Fitting a nanobody to an Smr domain

A protein surface that mixes acidic, basic and greasy side chains poses a chemical problem: a binder must cover the nonpolar patches while compensating each charge it strips of water. The target here, an Smr domain-containing protein from a Legionellales bacterium, offers such a surface across its loops, strands and helices.

Target: MNYEYEETVGNNETFNVRKPGVTQNQMRHLKQSKNHHIIDLHGLKFTEAKLALDQAISGKFKILKIIHGKGYHSEDMKPVLKNMVFHDLSDHPKVIAFCSAKPNDGGVGATYVLLKGGS

Starting nanobody: DVQLVESGGGLVQAGGSLRVSCAASGRIFSRYAMGWFRQAPGKEREFVAAITRSYETPYYADSVKGRFTISRDSAKNTVYLQMNSLKPEDTAVYYCAAGRAVASLDSDDQENVKYWGQGTQVTVSS

Predicted structure:
């Protein structure tokens, strides 16, 4: 694994990241969207999950829902996939905003993503 | 030892240019997004610019876009802010910041900042 997890996200941590230039209305629309393209990472090995995330970000859909889990079933209760998702979304130039899913839609185990060039 | 050290502030005439620098430990530099905030007297601290760790994607506040350029130098673990076409309203203390994510200048953005520098004064005279 090439990832350093010195700043590991919490199992119950809520994401709410709006990168510069993104309006509050765009963020509200992302949080309330019903039209996510769903990417389910659970059950994948770390390298497979990272490739799937990269492919989704490079794809045609601009509003994603990434299912990654909370990490309670992994070794040492570490949220390995959740942490990878946070750091990759934070750094990726096509990602303009992301937030945790609504409680009834996966909660902190899933992330809504808004990509640049969204429709 | 986790430290951000700003330098390069000073007095400059309107229309002039100035470059401020932020030297970081290698641990901070390699693991965090880095950026600049500023605070004018009597005003809230506001976002100026940031750059991501791996992709080096720059972000700017609307008030500085087109005039300021943020960059990274991995050999020196340093982030630069090149400030061109300076205006009196750019007068402020400029703070280097490091955090897990680049975010806009609301209260949530400041919660993501893990490290602050001491600041460097930039004064733009008319």
């Amino acid at each position: 694994m090439n990832y350093e997890y010195e700043e590991t996200v919490g199992n119950n941590e809520t994401f709410n990241v709006r990168k510069p230039g993104v309006t509050q209305n765009q963020m509200r629309h992302l949080k309330q969207s019903k039209n996510h393209h769903i990417i389910d990472l659970h059950g994948l090995k770390f390298t497979e999950a990272k490739l799937a995330l990269d492919q989704a970000i490079s794809g045609k859909f601009k509003i994603l829902k990434i299912i990654h889990g909370k990490g309670y079933h992994s070794e040492d209760m570490k949220p390995v996939l959740k942490n990878m998702v946070f750091h990759d979304l934070s750094d990726h130039p096509k990602v303009i905003a992301f937030c945790s899913a609504k409680p009834n839609d996966g909660g902190v185990g899933a992330t809504y993503v808004l990509l640049k060039g969204g429709s | 030892d986790v430290q951000l050290v700003e330098s390069g502030g000073g007095l400059v005439q309107a229309g002039g240019s100035l470059r401020v620098s932020c030297a970081a430990s290698g641990r901070i530099f390699s693991r965090y997004a880095m950026g600049w905030f500023r605070q004018a007297p009597g005003k809230e601290r506001e976002f100026v610019a940031a750059i991501t760790r791996s992709y080096e994607t720059p972000y700017y506040a609307d008030s500085v876009k087109g005039r300021f350029t943020i960059s990274r130098d991995s050999a020196k673990n340093t982030v630069y802010l090149q400030m061109n076409s300076l205006k009196p309203e750019d007068t402020a203390v400029y703070y280097c910041a490091a955090g897990r994510a680049v975010a806009s200048l609301d209260s949530d953005d400041q919660e993501n900042v893990k490290y602050w520098g001491q600041g460097t004064q930039v004064t733009v005279s008319s």

Every structure, and every gain, loss or tie in affinity, is computed rather than measured. Residues are numbered sequentially along each chain, not by an antibody scheme. Each trial makes replacements in the parent sequence, meaning the best binder so far.

Problem 1. The binder's Arg27 grazes target Glu6, Tyr55 lies against Asp91, His92 and Pro93, Arg100 pairs with Glu13, and Ser104 brushes Arg18 through Pro20. Would R27F, Y55P, R100S and S104N hurt its grip?

Solution. Yes, predicted binding weakens greatly, and no reliable pose emerges. Losing the salt bridge or constraining CDR2 with proline could be responsible, but the replacements cannot be separated.

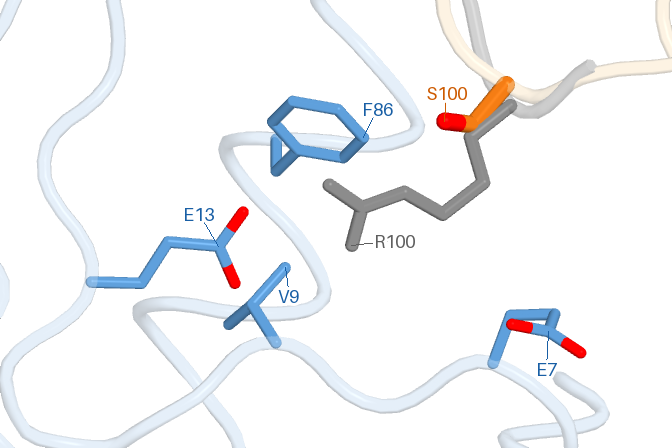
R100S on the parent's pose near target Glu7, Glu13 and Phe86, with the old side chain gray, the new orange and target residues blue. The close-ups each come from a single predicted structure, whose polar contacts are dashed; the discussion ignores those that don't recur across predictions.

Problem 2. In CDR2, Ser54 and Tyr55 make backbone hydrogen bonds to target Asp91, and the tyrosine also covers His92 and Pro93. How does S54R with Y55R compare with the parent sequence?

Solution. It outperforms the parent in predicted affinity and takes its place. The backbone bonds survive, while Arg54 forms salt bridges with target Glu6 and Asp88, and Arg55 with Asp91. Positive charge likely suits this acidic patch.

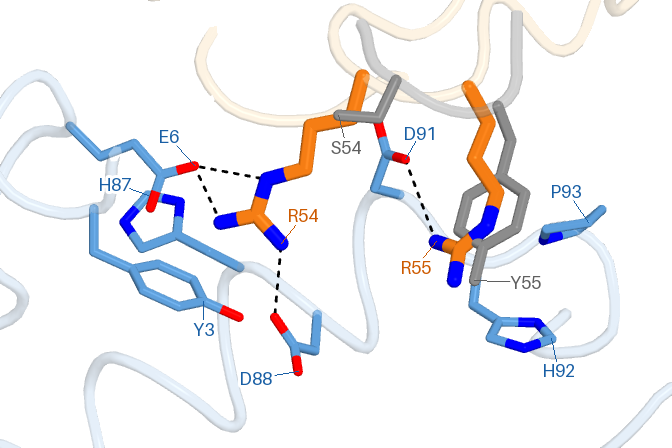
S54R and Y55R near target Glu6, Asp88 and Asp91.

Problem 3. The binder's Arg55 pairs with target Asp91, and Ala103 in CDR3 rests on Val17. Predict the direction in which R55Y with A103G shifts affinity.

Solution. Downward; affinity likely drops, so the parent stays. Tyr55 lies against the target without a salt bridge, and Gly103 only skims Arg18 through Pro20. Lost charge pairing and lost packing may both matter.

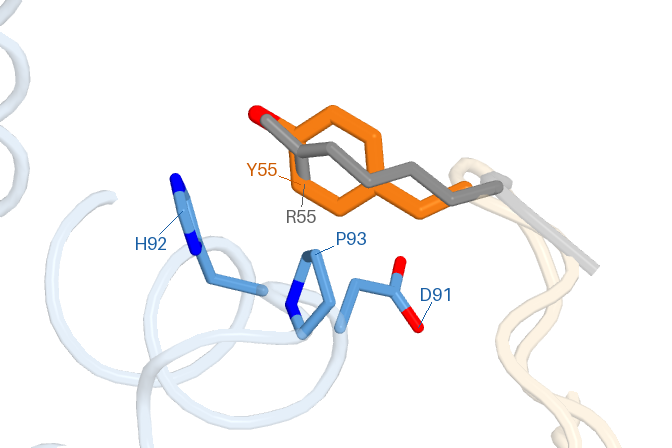
R55Y beside target Asp91, His92 and Pro93.

Problem 4. Ser30 in CDR1 has no lasting contact, while Arg54 pairs with target Glu6 and Asp88. Would S30A with R54Y loosen the binder's hold?

Solution. Yes, sharply in the prediction, which finds no dependable pose. Serine was tolerated at 54, so tyrosine's rigid bulk may matter alongside the missing charge.

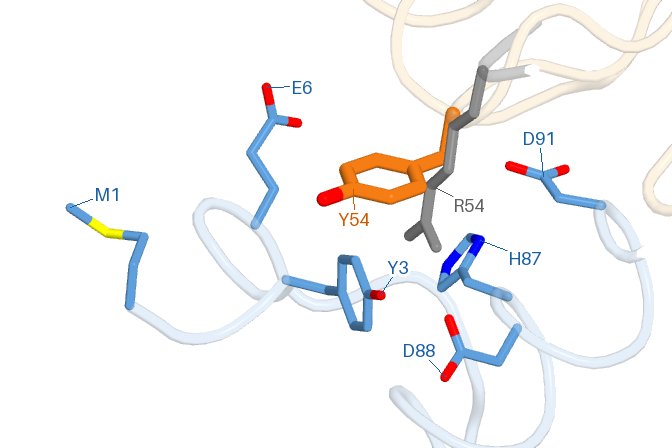
R54Y near target Glu6, His87, Asp88 and Asp91.

Problem 5. In CDR3, Ala101 grazes target Ser90 and Val102 sits on Pro20. How does A101V with V102L compare in affinity?

Solution. It is predicted to fall far short, with no settled pose. Both replacements stay nonpolar, so their shapes may be at fault.

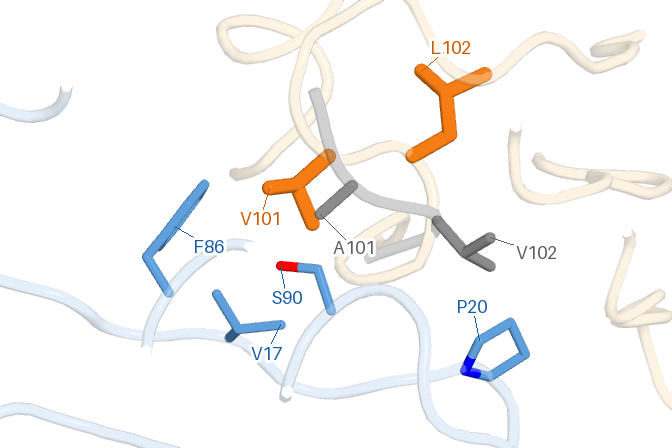
A101V and V102L near target Val17, Pro20, Phe86 and Ser90.

Problem 6. The binder's Tyr32 hydrogen-bonds to target Glu7, and Arg100 lies against Glu7 and Phe86 while pairing with Glu13. Which way does Y32L with R100D move affinity?

Solution. Steeply downward in the model, which cannot place the binder reliably. Aspartate would face like charges, and leucine cannot supply the hydrogen bond.

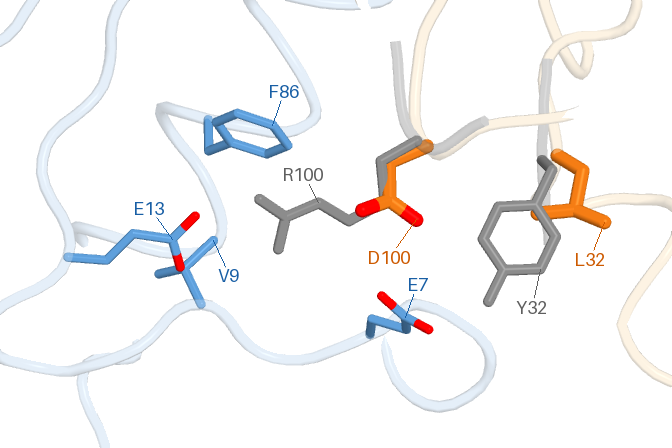
Y32L and R100D on the parent's pose near target Glu7, Glu13 and Phe86.

Problem 7. The binder's Tyr59 rests on target Lys19 and Pro20, and Val102 also meets Pro20. Would Y59F with V102L hurt binding?

Solution. Yes, a large loss is predicted, without a trustworthy pose. V102L is shared with trial 5, which suggests little room for leucine here, although it is never tested alone.

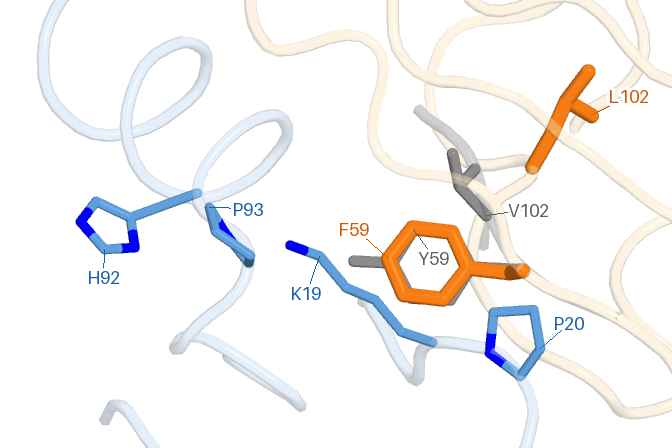
Y59F and V102L on the parent's pose near target Lys19 and Pro20.

Problem 8. The binder's Ser30 makes no steady contact, Thr57 meets target Pro93, Ala101 grazes Ser90, and Ala103 touches Val17. How does the variant with S30R, T57V, A101L and A103Y compare?

Solution. It surpasses the parent in predicted affinity and is carried forward. Leu101 settles against target Val17 and Phe86, while Tyr103 lies on Lys19 and hydrogen-bonds to the Ser90 backbone. Arg30 reaches Tyr5, and Val57 keeps the Pro93 contact. Fuller packing by CDR3 is a plausible reason, though Val102 leaves target Pro20 and no replacement earns individual credit.

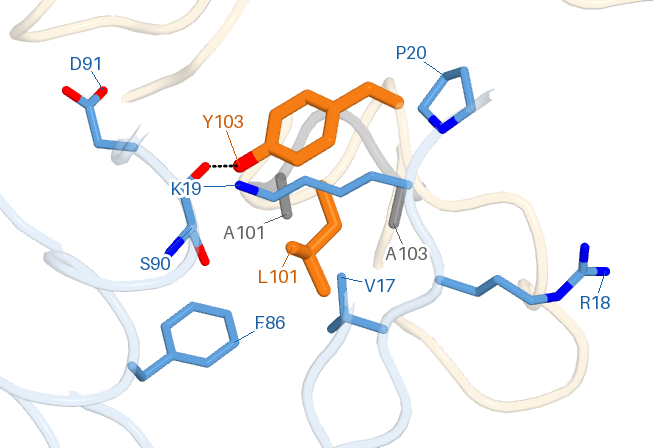
A101L and A103Y near target Val17, Lys19, Phe86 and Ser90.

Problem 9. The binder's Arg30 touches target Tyr5, and Asp106 forms a salt bridge with Arg18. Predict how R30H with D106W shifts affinity.

Solution. Downward; affinity likely drops a long way. His30 finds no steady partner, and Trp106 covers target Arg18 and Pro20 without pairing charges. Neighboring Leu105 also loses its backbone hydrogen bond to Arg18. The added surface apparently cannot repay these losses.

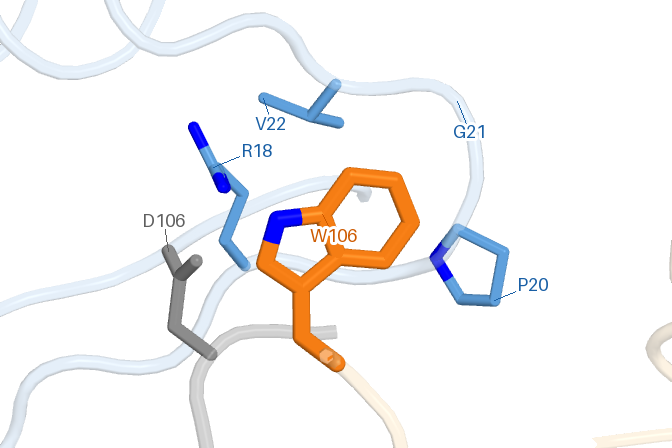
D106W near target Arg18 and Pro20, with the old binder laid onto the new pose.

Problem 10. In CDR3, Leu105 lies along target Arg18, Lys19 and Pro20, bonding backbone to backbone with Arg18, while Gln110 has no regular partner. Would L105K with Q110H weaken the grip?

Solution. Yes, predicted binding is much weaker, and the pose is uncertain. Lysine would bring positive charge to an already basic stretch, a likely source of repulsion.

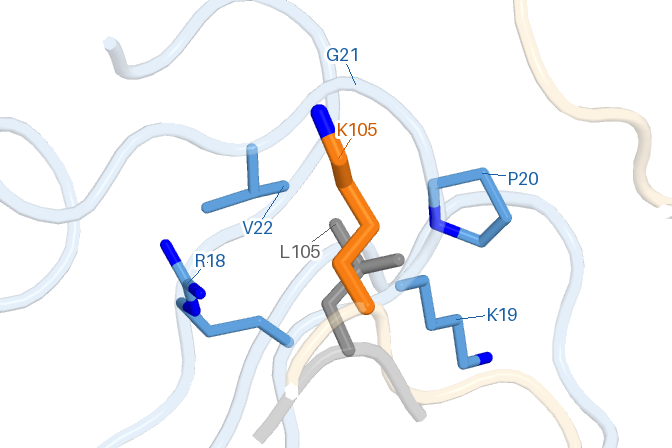
L105K beside target Arg18, Lys19 and Pro20.

Problem 11. The binder's Arg100 contacts target Glu7, Phe86 and His87 and pairs with Glu13; Gln110 makes no lasting contact. How does R100H with Q110S compare?

Solution. It falls well below the parent in the prediction, with no convincing pose. Histidine is shorter and mostly neutral, so it probably cannot sustain the salt bridge. Position 110 may also contribute.

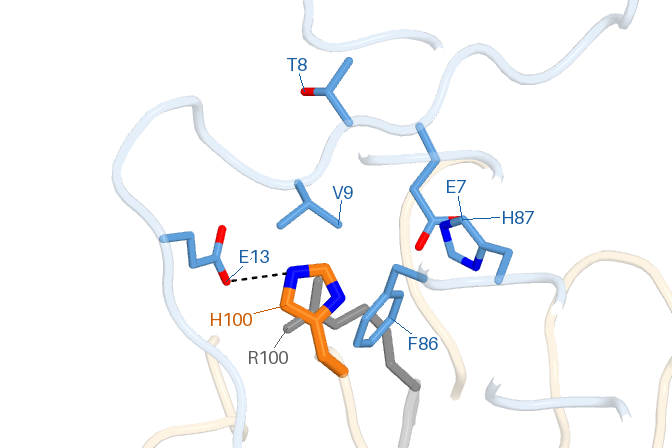
R100H near target Glu7, Glu13, Phe86 and His87.

Problem 12. In CDR2, Arg55 pairs with target Asp91 and Val57 rests on Pro93. In which direction does R55D with V57S push affinity?

Solution. Far downward, by prediction, and no clear pose remains. Aspartate would confront the target's Asp91, while serine offers the proline little nonpolar surface.

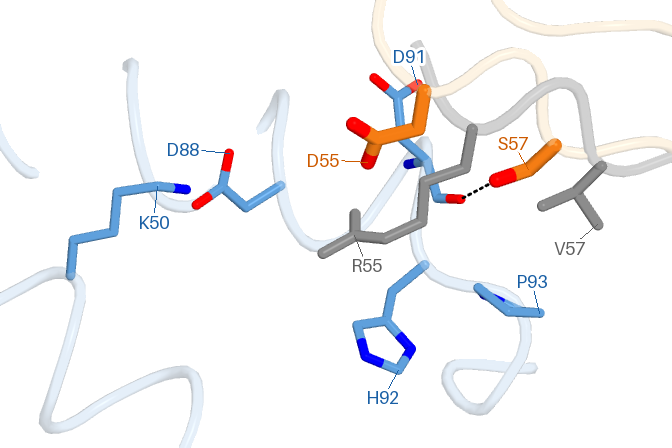
R55D and V57S near target Asp91, His92 and Pro93.

Problem 13. The binder's Arg55 pairs with target Asp91, while Tyr103 touches Lys19 and bonds to the Ser90 backbone. Would R55Y with Y103G hurt its hold?

Solution. Yes, binding is expected to weaken. The pose shifts, Tyr55 has no salt bridge, and Gly103 scarcely reaches the target. The binder's Arg53 picks up the pairing with Asp91, apparently without making up the difference. This echoes trial 3.

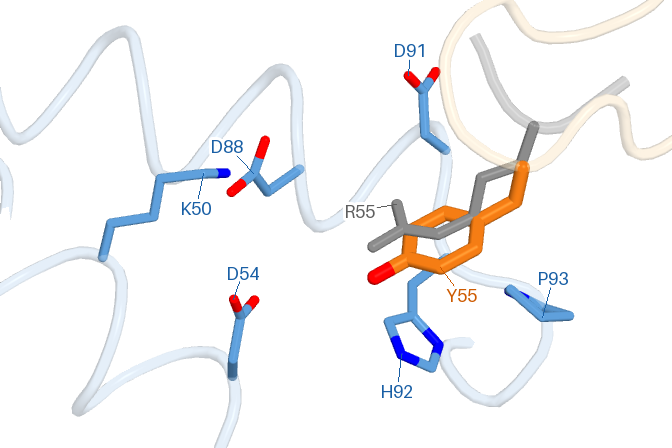
R55Y near target Asp88, Asp91, His92 and Pro93.

Problem 14. Neither Ala33 in CDR1 nor Val113 in CDR3 keeps steady contact with the target. How does A33M with V113I compare?

Solution. It beats the parent in predicted affinity and becomes the new parent sequence. Met33 just brushes target Ser90, Ile113 still has no partner, and Tyr103 gains contact with Pro20. These contacts hardly explain the gain; better support for the loops is one possibility.

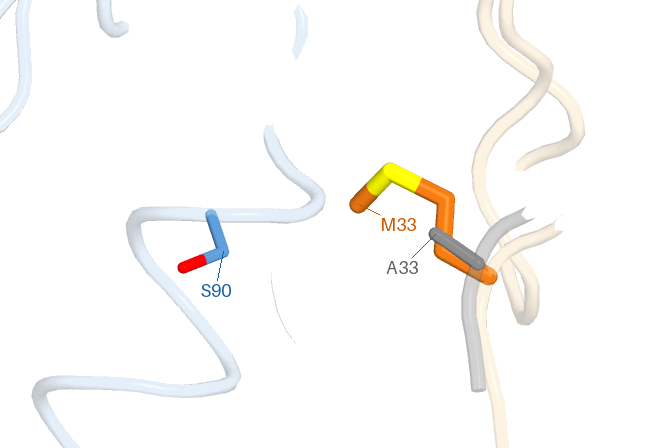
A33M near target Ser90.

Problem 15. The binder's Tyr32 hydrogen-bonds to target Glu7, and Leu101 sits against Val17 and Phe86. Predict the effect of Y32F with L101Y on affinity.

Solution. Affinity likely drops. Phe32 still touches target Glu7 but lacks the bonding hydroxyl, while Tyr101 keeps leucine's partners. The missing hydrogen bond is the clearest suspect, though the larger ring at 101 may also fit less well.

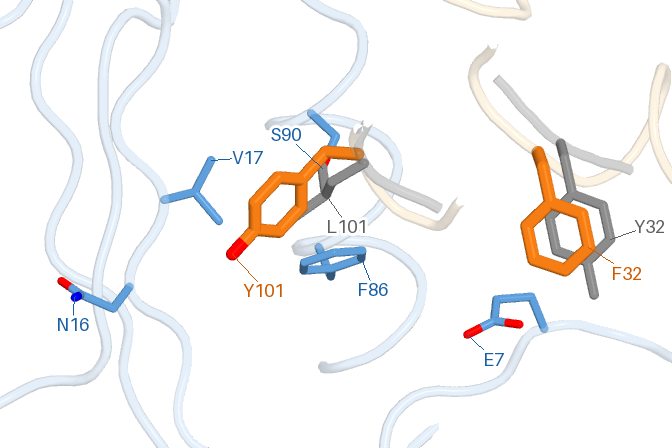
Y32F and L101Y near target Glu7, Val17 and Phe86.

Problem 16. The binder's Arg30 now lacks a steady contact, Arg31 skims target Glu6 and Glu7, Arg100 pairs with Glu13, and Asp106 with Arg18. Would R30V, R31L, R100K and D106E together hurt binding?

Solution. No, predicted binding holds about steady, and the parent is retained. Lys100 and Glu106 preserve the salt bridges, Leu31 rests on target Tyr5 and Glu6, and Val30 has no partner. Charge seems to matter more at 100 and 106 than the exact side chain.

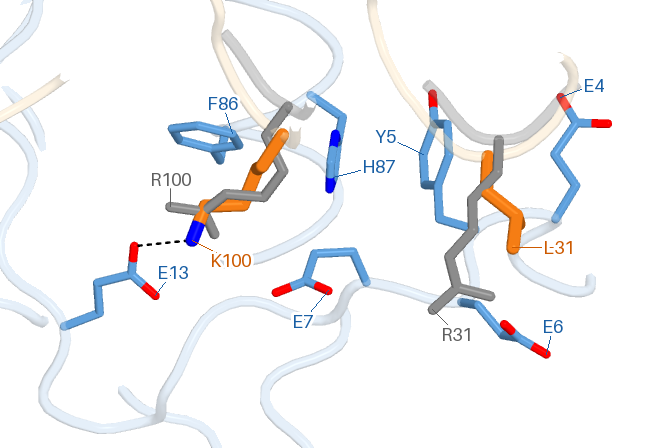
R100K and R31L near target Tyr5, Glu6, Glu7, Glu13 and Phe86.

Problem 17. The binder's Arg30 has no steady partner, while Arg100 touches target Glu7 and Phe86 and pairs with Glu13. How does R30Y with R100Y compare?

Solution. It falls short in predicted affinity. Tyr30 grazes target Glu4, and Tyr100 lies against Thr8, Phe86 and His87 without a salt bridge. The binder's Arg31 gains one with Glu7. That and the ring's packing may soften the loss.

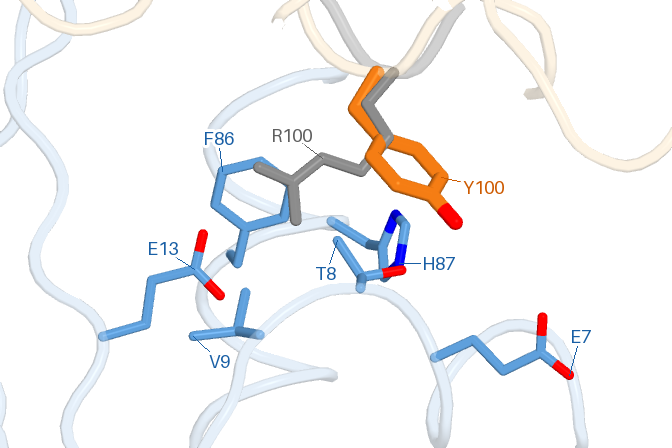
R100Y near target Thr8, Glu13, Phe86 and His87.

Problem 18. The binder's Tyr59 hydrogen-bonds to target Lys19, Leu101 meets Val17 and Phe86, Tyr103 covers Lys19 and Pro20, and Asp106 pairs with Arg18. Which way do Y59F, L101G, Y103R and D106L shift affinity?

Solution. Strongly downward in the prediction, with no dependable pose. Hydrogen bonding, nonpolar packing and charge pairing are all put at risk together, so no single cause stands out.

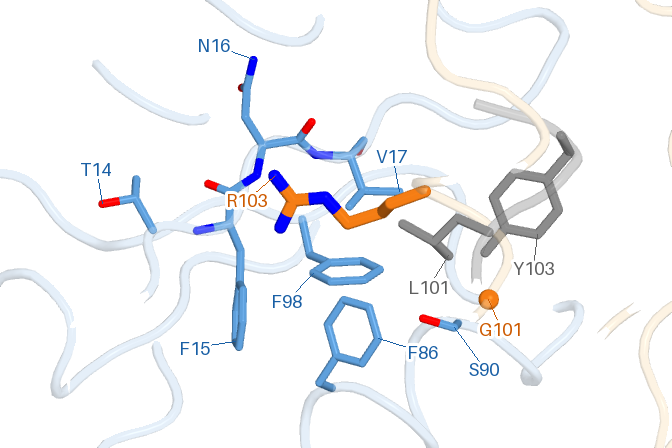
L101G and Y103R on the parent's pose near target Val17, Phe86 and Ser90.

The best design overall comes from trial 14. It carries S30R, A33M, S54R, Y55R, T57V, A101L, A103Y and V113I, has a confidently modelled interface, and is predicted to bind far better than the start.

Final nanobody: DVQLVESGGGLVQAGGSLRVSCAASGRIFRRYMMGWFRQAPGKEREFVAAITRRREVPYYADSVKGRFTISRDSAKNTVYLQMNSLKPEDTAVYYCAAGRLVYSLDSDDQENIKYWGQGTQVTVSS

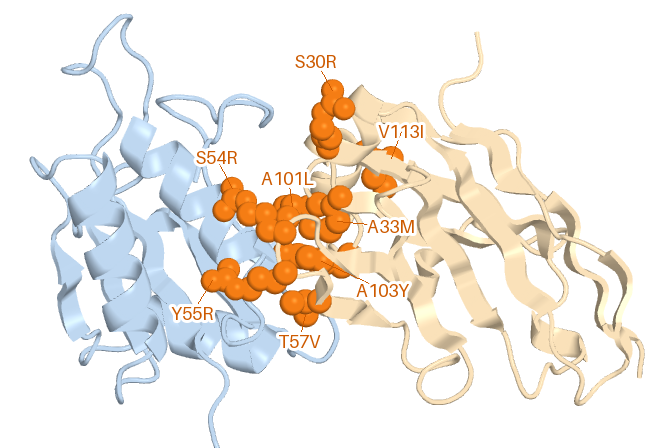
The final complex, with the target pale blue, the binder pale orange and the side chains that differ from the start as orange spheres.

The predictions favor matching charge patch by patch. The binder's arginines at 53, 54 and 55 meet target Glu6, Asp88 and Asp91, with backbone hydrogen bonds converging on Asp91. Binder position 100 suits arginine or lysine facing Glu13, while Tyr32 and Lys114 engage Glu7. Target Arg18 calls for the opposite charge, aspartate or glutamate at 106.

Between the charges, the models favor well-fitted packing: binder Leu101 against Val17 and Phe86, Val57 on Pro93, and Phe47, Tyr59, Tyr103 and Leu105 around Pro20. The tyrosines also hydrogen-bond, Tyr59 to target Lys19 and Tyr103 to the Ser90 backbone. Met33 and Ile113 may help indirectly.

The predictions disfavor acids at binder positions 55 and 100, lysine at 105, tyrosine at 54, leucine at 102, glycine at 103, and losing the hydroxyl at 32 or the acid at 106. Because every trial combines replacements, each of these preferences remains an inference.